Tuning a nanobody against a PIN domain-containing protein

The target is a PIN domain-containing protein from the Microgenomates group: MKVFLLDSDILMDFFKKKSFAERLLAELYKKGKLATSILSVSELCSGWNKEQTKFFVPLLFDLVDIYFIDKKIAQLAGKFRFEFKKKGINLPVIDTLIASTAIQNKLTLVTRNIKDYPMKELKIYKIPEV

The starting binder is a nanobody, numbered sequentially along its chain: EVQLQASGGGLVQAGGSLRLSCAASGRTSGLKTFAWFRQAPGKEREFVTAILWSSGTTSYTDSVKGRFTISRDNAKNTVYLEMNSLKPEDTAVYYCATAKLAFFPSDDAADLLDYWGQGTQVTVSS

Predicted starting complex, target first:
């Protein structure tokens, strides 16, 4: 069974009831399980006031399984940042940790921001054209 | 496995009222969202209303706000749709649906609903 690691941009659009995000999650749900990173939870919460957090956080935790950062994921993310820095590419720390979470757990990343994820080991879901 | 039995439809004159029921049976533990959809002849199925089971929070499509009320009976695993001030354009087969995910359904998110009932016909005459 495939597990889809949803990036915060996709989840935010779903909670804003954007049509493309609703259709995307419905399609992914038919194909496998929905998940996100604990880091994406933090990003989502940074966009919510107290009342919104109280409302949306329970929905989020019911919608997706949460993946955490462990020692192996941290080390893998560090290795990616080191290797890409040698090529003149400064990978964002958060994105690299999310990518490493997906790679370690054999998940498929779902994001609109593909350019921040150049790792060949990472499986990225091709989002259908709007 | 969950079975949904929708009932309470019928023929009513414009301005009238009906109460629909949707009873869930089988493996009902973990159901978190109940919704009503409807499909008029020659039209696509459309979202009408939903309730989140644990909080009781509701949502409604604009065309039914103030006229329709969704409610629940936890003990019976049953949701109700009270329909008041009915209009001919409310004529449709009404389907109940449920999910083990908590979310606010829409036409675009309908495939997140895991289980669907057979529907009950509502006909509103002018």
């Amino acid at each position: 069974m495939k597990v889809f690691l949803l990036d915060s941009d996709i989840l935010m659009d779903f909670f804003k009831k954007k049509s493309f995000a609703e259709r995307l999650l419905a399609e992914l749900y038919k194909k496998g399980k929905l998940a996100t990173s604990i880091l994406s939870v933090s990003e989502l919460c940074s966009g919510w006031n107290k009342e919104q957090t109280k409302f949306f956080v329970p929905l989020l935790f019911d919608l997706v399984d949460i993946y955490f950062i462990d020692k192996k994921i941290a080390q893998l993310a560090g290795k990616f940042r080191f290797e890409f820095k040698k090529k003149g590419i400064n990978l964002p720390v958060i994105d690299t940790l999310i990518a490493s979470t997906a790679i370690q757990n054999k998940l498929t990343l779902v994001t609109r921001n593909i350019k921040d994820y150049p790792m060949k080991e990472l499986k990225i879901y091709k989002i259908p054209e709007v | 496995e969950v079975q949904l039995q929708a009932s309470g439809g019928g023929l009513v004159q414009a301005g009238g009222s009906l109460r629909l029921s949707c009873a869930a049976s089988g493996r009902t533990s973990g159901l978190k969202t109940f919704a009503w959809f409807r499909q008029a002849p020659g039209k696509e199925r459309e979202f009408v209303t939903a309730i989140l089971w644990s909080s009781g929070t509701t949502s409604y499509t604009d065309s039914v706000k103030g006229r329709f009320t969704i409610s629940r009976d936890n003990a019976k695993n049953t949701v109700y749709l009270e329909m008041n001030s009915l209009k001919p354009e409310d004529t449709a087969v009404y389907y109940c649906a449920t999910a083990k995910l908590a979310f606010f359904p829409s036409d675009d998110a309908a495939d997140l609903l895991d289980y669907w009932g057979q529907g009950t016909q509502v006909t509103v005459s002018s």

The structures and binding outcomes here are all computed predictions, with no experimental measurements behind them.

Is S106P deleterious to binding? Yes, it is predicted to be severely so. In the starting nanobody, our working design for now, S106 sits in the CDR3 loop and hydrogen bonds to the target's E22. The mutant cannot be placed on the target with confidence. Proline has no hydroxyl to offer and restricts the backbone, either of which could explain the loss.

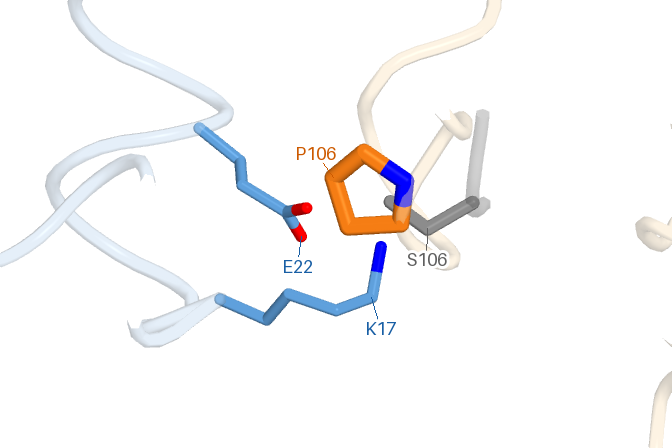
S106P near the target's K17 and E22, with the mutant laid onto the earlier pose, the old side chain in gray, the new one in orange and target residues in blue. Dashes in these pictures mark polar contacts in a single prediction; the text follows the consensus of the predictions, so the two can differ.

What is the net effect of P105S on binding? A large predicted loss, again with no reliable binding pose. P105 only grazes the target's K17, so its contacts explain little. The proline may instead help hold CDR3 in shape, a job that the more flexible serine would do poorly.

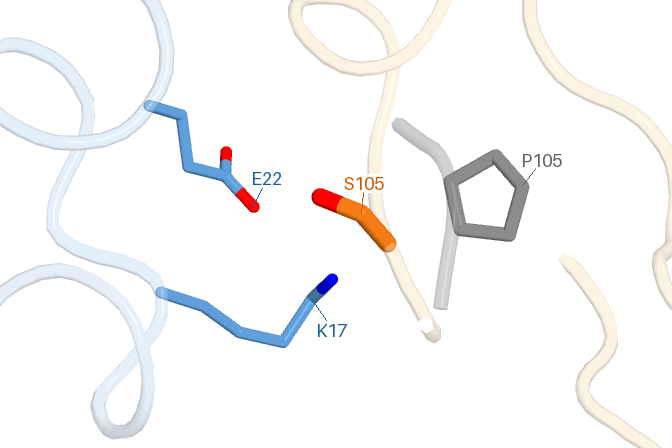
P105S laid onto the earlier pose, with the target's K17 and E22.

Would you expect S106E to destabilise the complex? Yes, the complex is likely less stable, and its arrangement becomes uncertain. Glutamate puts a negative charge where serine donated a hydrogen bond to the target's E22, which is also negative. Both replacements tried here remove the hydroxyl, suggesting that it matters in this pose.

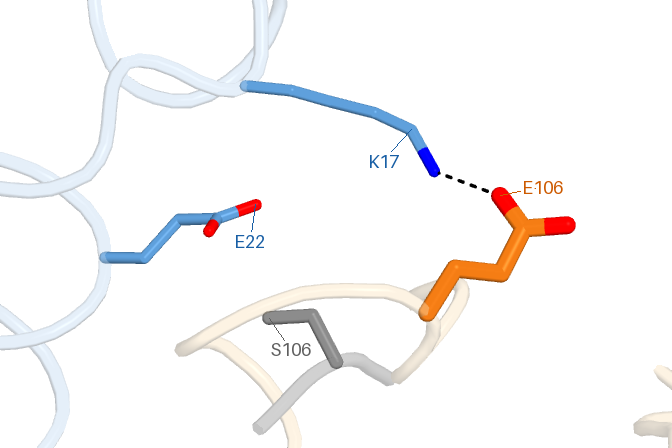
S106E with the target's K17 and E22.

Does F103R undermine what the working design does well? Yes, predicted binding falls sharply, and no convincing pose emerges. F103 in CDR3 makes only marginal contact with the target's F14. A charged arginine may be a poor neighbour for that aromatic ring, or the phenylalanine may support the loop itself.

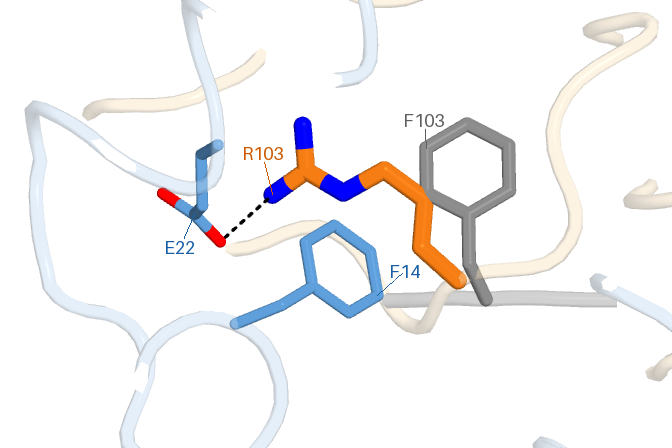
F103R with the target's F14 and E22.

What does L112W do to binding? It greatly impairs it in the model. L112 in CDR3 rests against the target's F14, A26 and Y29, whereas the mutant has no dependable pose. Tryptophan is hydrophobic too, but its broad, rigid rings are probably too bulky for the space that leucine fills.

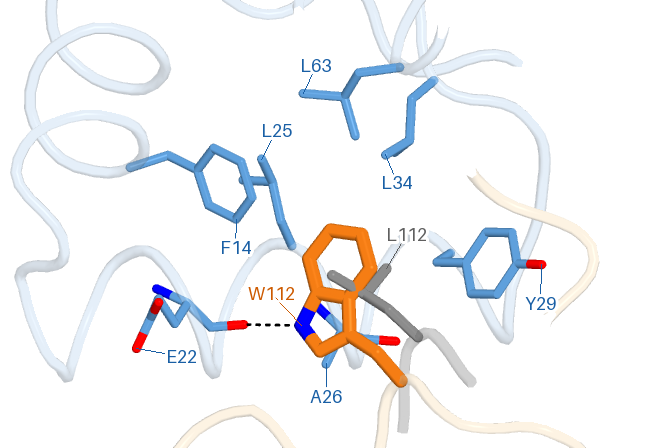
L112W with target residues including F14, A26 and Y29.

If L101F went into the binder, would the complex be more or less stable? Much more stable, by prediction. L101 in CDR3 touches the target's Y29 and L63. Phenylalanine keeps both and also reaches F14, L25 and A26, so its flat ring appears to fill this hydrophobic patch more completely.

The whole pose shifts with it. The binder's L52 now meets the target's L59, F103 settles against the target's F14, and K100 forms a backbone hydrogen bond with the target's Y29. Meanwhile, the binder's K32 loses its packing and salt bridge with the target's D62, and S106 lets go of E22. L101F joins the working design.

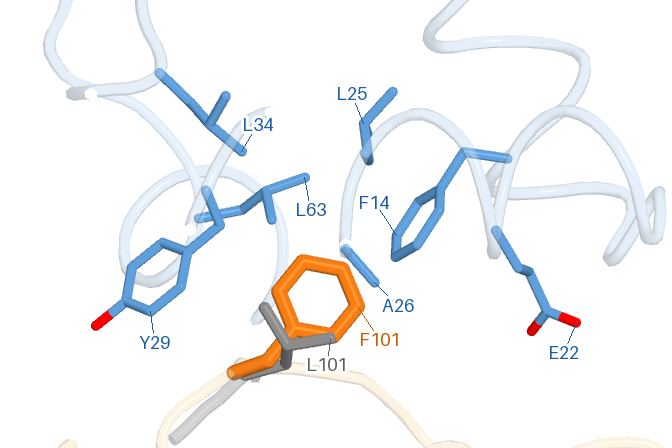
L101F with target residues including F14, L25, A26, Y29 and L63, the old binder laid onto the new pose.

Is F104L deleterious to binding? Yes, the prediction is for weaker binding. F104 in CDR3 lies against the target's F55 and L59 and makes a backbone hydrogen bond with K17. Leucine retains the hydrogen bond and the F55 contact but no longer reaches L59. The larger ring seems to be needed to span both hydrophobic residues.

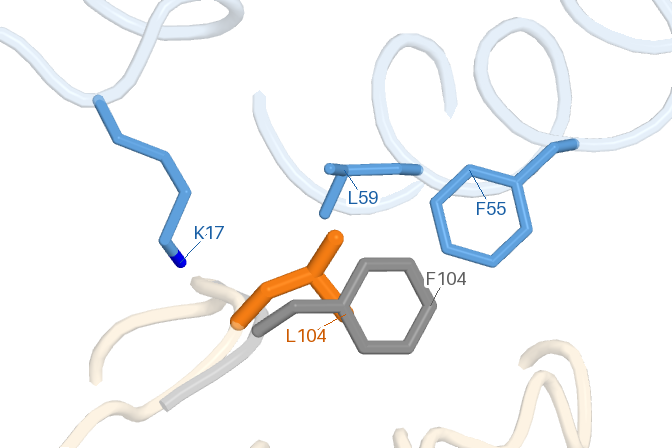
F104L with the target's K17, F55 and L59.

What is the net effect of S55P? A loss in predicted binding. The binder's S55, in CDR2, just brushes the target's P58 and D62, while proline leans on L59 instead. Elsewhere, the binder's T57, F103 and F104 gain contacts with the target's L59, E22 and F15, respectively, but F104 loses its backbone hydrogen bond with K17. The new packing apparently does not make up for that bond or for the constraint on the loop.

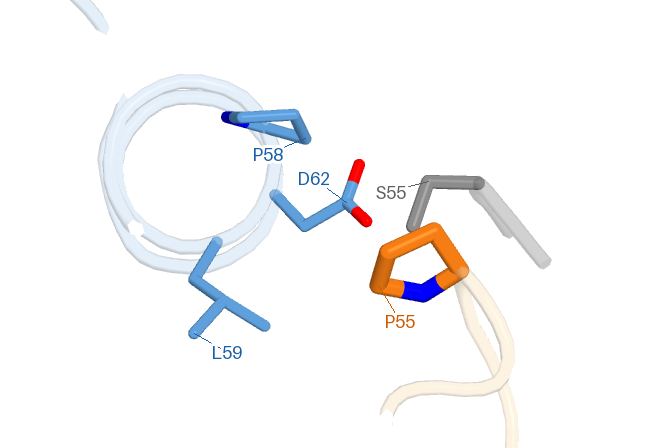
S55P with the target's P58, L59 and D62.

Would you expect T58A to destabilise the complex? No, the complex is likely stabilised. The binder's residue 58, in CDR2, hardly reaches the target's F55 as either threonine or alanine, so the contacts do not account for the gain. T58A is carried forward alongside L101F.

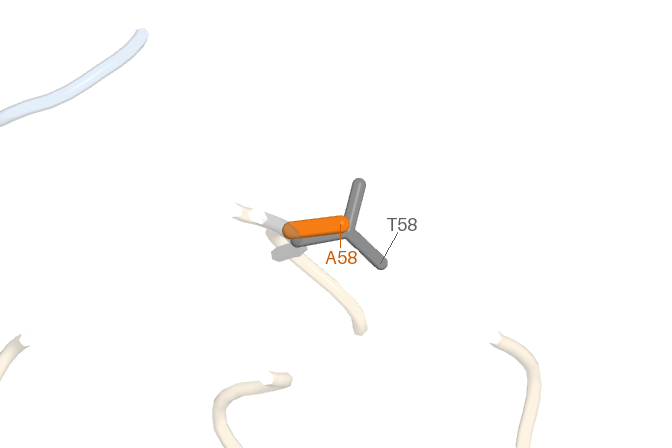
T58A, with no target residue close enough to be drawn.

Does K32T undermine the working design? Yes, heavily, according to the prediction. Although K32 in CDR1 has lost its salt bridge, it still hydrogen bonds to the backbone of the target's D62. Threonine is probably too short to do the same, and the mutant has no trustworthy pose.

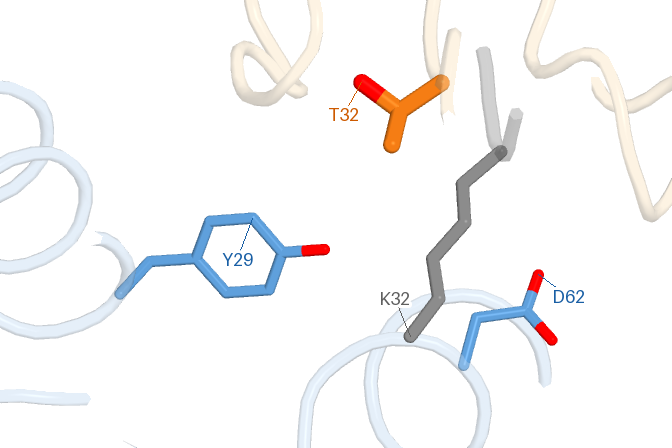
K32T with the target's Y29 and D62.

What does S59Y do to binding? It is predicted to impair it badly. The binder's S59, in CDR2, sits against the target's F55. Tyrosine might seem a natural partner for that ring, yet the mutant cannot be docked with confidence. There may only be room for a small side chain.

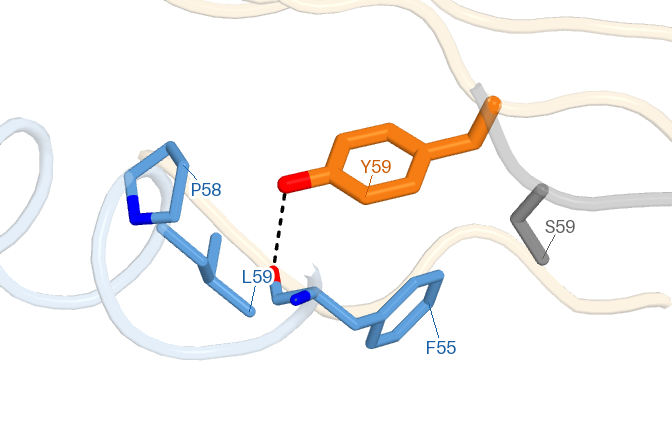
S59Y with the target's F55, P58 and L59.

With F101L, would the complex be more or less stable? Far less stable in the model. Restoring leucine keeps contact with the target's L25, A26 and Y29 but gives up F14 and L63. This supports the idea that phenylalanine is valuable because it reaches across the entire patch, even with T58A in place.

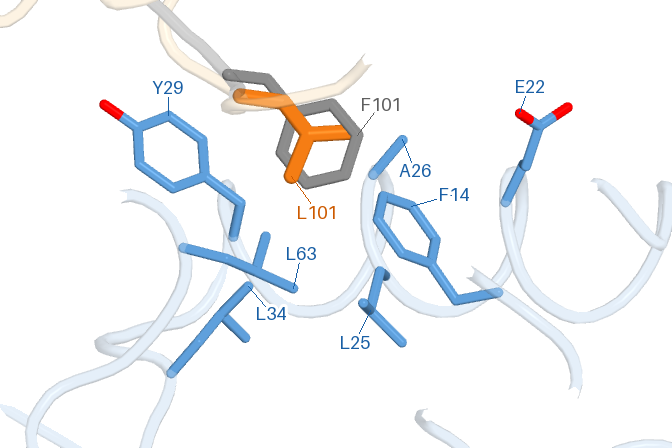
F101L with target residues including F14, L25, A26, Y29 and L63.

Is T57F deleterious to binding? Yes, the predicted penalty is large. T57 in CDR2 nestles against the target's F55. Phenylalanine contacts the target's P58 instead, and the binder's S59 loses its hold on F55 as well. As with S59Y, adding bulk seems to spoil a close fit made by small residues.

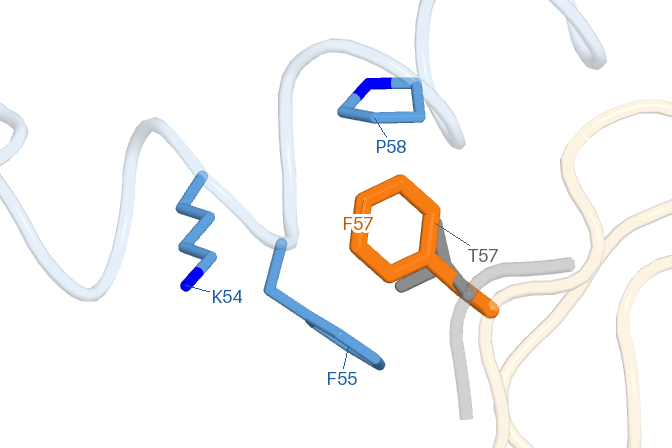
T57F with the target's K54, F55 and P58.

What is the net effect of S55D? A steep drop in predicted binding. Serine lightly touches the target's P58 and D62, but aspartate keeps only the faint contact with P58. Repulsion between the new carboxylate and D62 is a plausible cause.

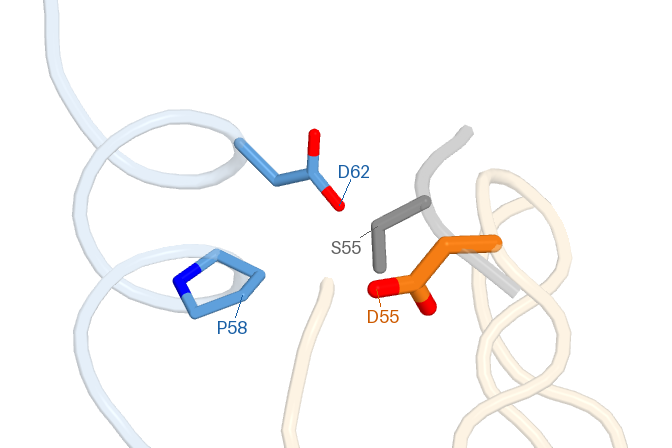
S55D with the target's P58 and D62.

Would you expect S55R to destabilise the complex? No, its stability likely stays about the same. Arginine lies against the target's P58 and D62 and forms a salt bridge with the latter. The binder's T57, F103 and F104 also pick up contacts with the target's L59, E22 and K17, respectively.

Against that, the binder loses the K32 hydrogen bond to D62, the S59 contact with F55 and the K100 backbone hydrogen bond with Y29. Gains and losses appear to cancel, so a new salt bridge need not mean a better design. The working design keeps its serine.

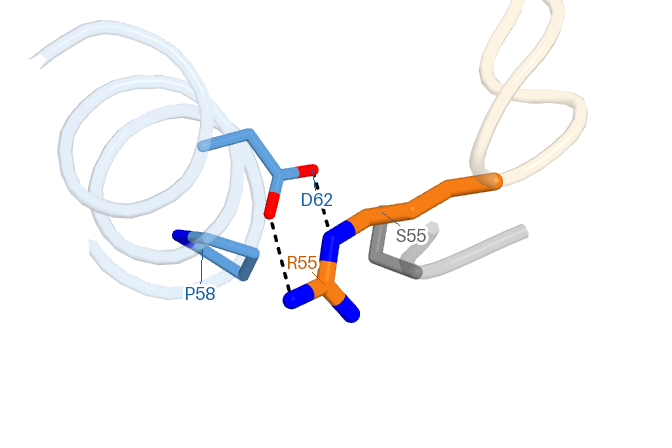
S55R with the target's P58 and D62.

Does A102P undermine the working design? No, it builds on it, with a large predicted gain. A102 in CDR3 contacts only the target's D62, while proline adds Y29 and L63, both already touched by the binder's neighbouring F101. The ring probably extends that hydrophobic contact and may also steady the loop. The gain comes despite the loss of the hydrogen bonds from the binder's K32 and K100. A102P joins T58A+L101F in the working design.

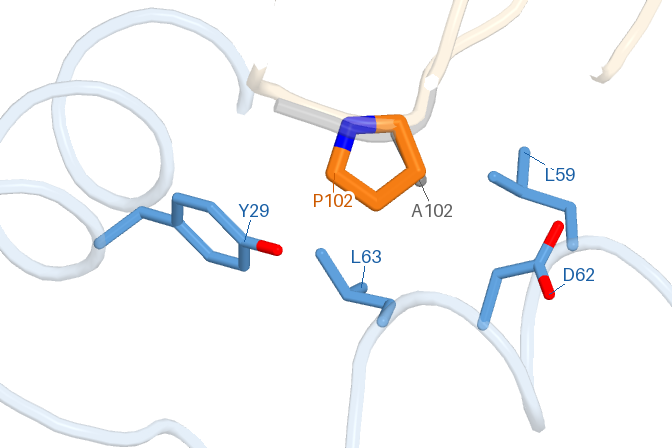
A102P with the target's Y29, L59, D62 and L63.

What does P102R do to binding? It strongly impairs it, by prediction. Arginine stays in contact with the target's D62 but forms no salt bridge, and it gives up Y29 and L63. The binder's T57, F103 and S106 gain contacts with the target's L59, E22 and K17, respectively. However, CDR2 loses the contact of L52 with the target's L59, that of S59 with F55, and a hydrogen bond from S54 to D62. Neither alanine nor arginine reaches Y29 and L63, which suggests that proline's shape matters more here than a complementary charge.

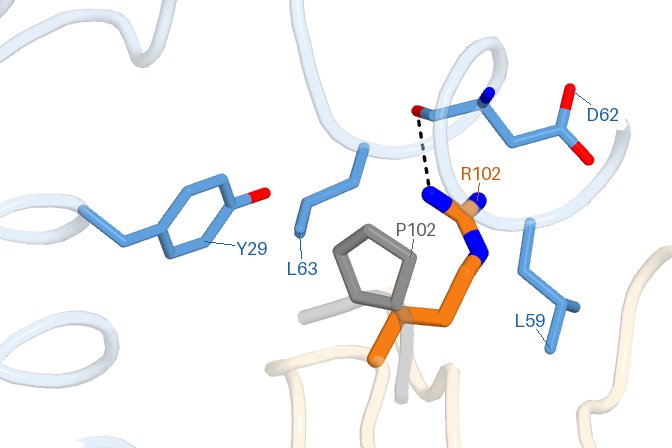
P102R with the target's Y29, L59, D62 and L63.

The best design overall is T58A+L101F+A102P, which has a confidently modelled interface and is predicted to bind far better than the starting nanobody: EVQLQASGGGLVQAGGSLRLSCAASGRTSGLKTFAWFRQAPGKEREFVTAILWSSGTASYTDSVKGRFTISRDNAKNTVYLEMNSLKPEDTAVYYCATAKFPFFPSDDAADLLDYWGQGTQVTVSS

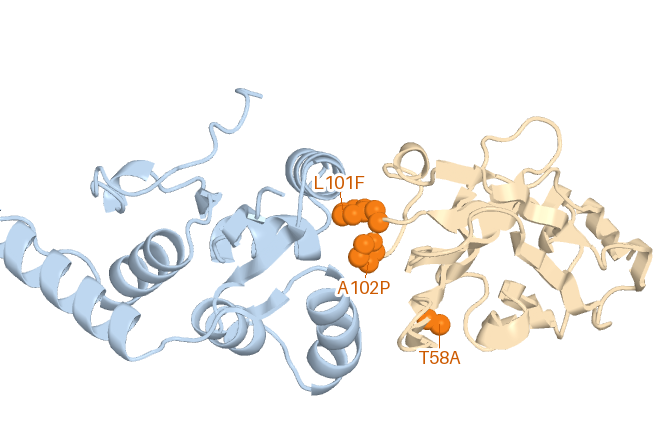
The whole final complex, with the target in pale blue, the binder in pale orange and the side chains that differ from the start as orange spheres.

So what does this target want from a binder? The predictions favor a close hydrophobic fit to its helices, led by CDR3. Phenylalanine at binder position 101 covers the target's F14, L25, A26, Y29 and L63, and proline at 102 adds contact with Y29, D62 and L63. The binder's F103 meets the target's F14, F104 spans F55 and L59, and the moderately sized L112 rests on E22 and A26. At the polar edge, the binder's D108 and D111 engage the target's R23 through a backbone hydrogen bond and a salt bridge, though neither was mutated.

In CDR2, the predictions favor small side chains at 57 and 59, against the target's F55, and alanine over threonine at 58. The binder's L52 contacts the target's L59 and S54 hydrogen bonds to D62, both likewise untested by mutation.

They disfavor large aromatics at binder positions 57, 59 and 112, leucine at 101 or 104, arginine at 102 or 103, and aspartate or proline at 55. They also favor leaving K32, P105 and S106 alone, although those were tested only in earlier designs, and the hydrogen bonds of K32 and S106 are absent from the final one.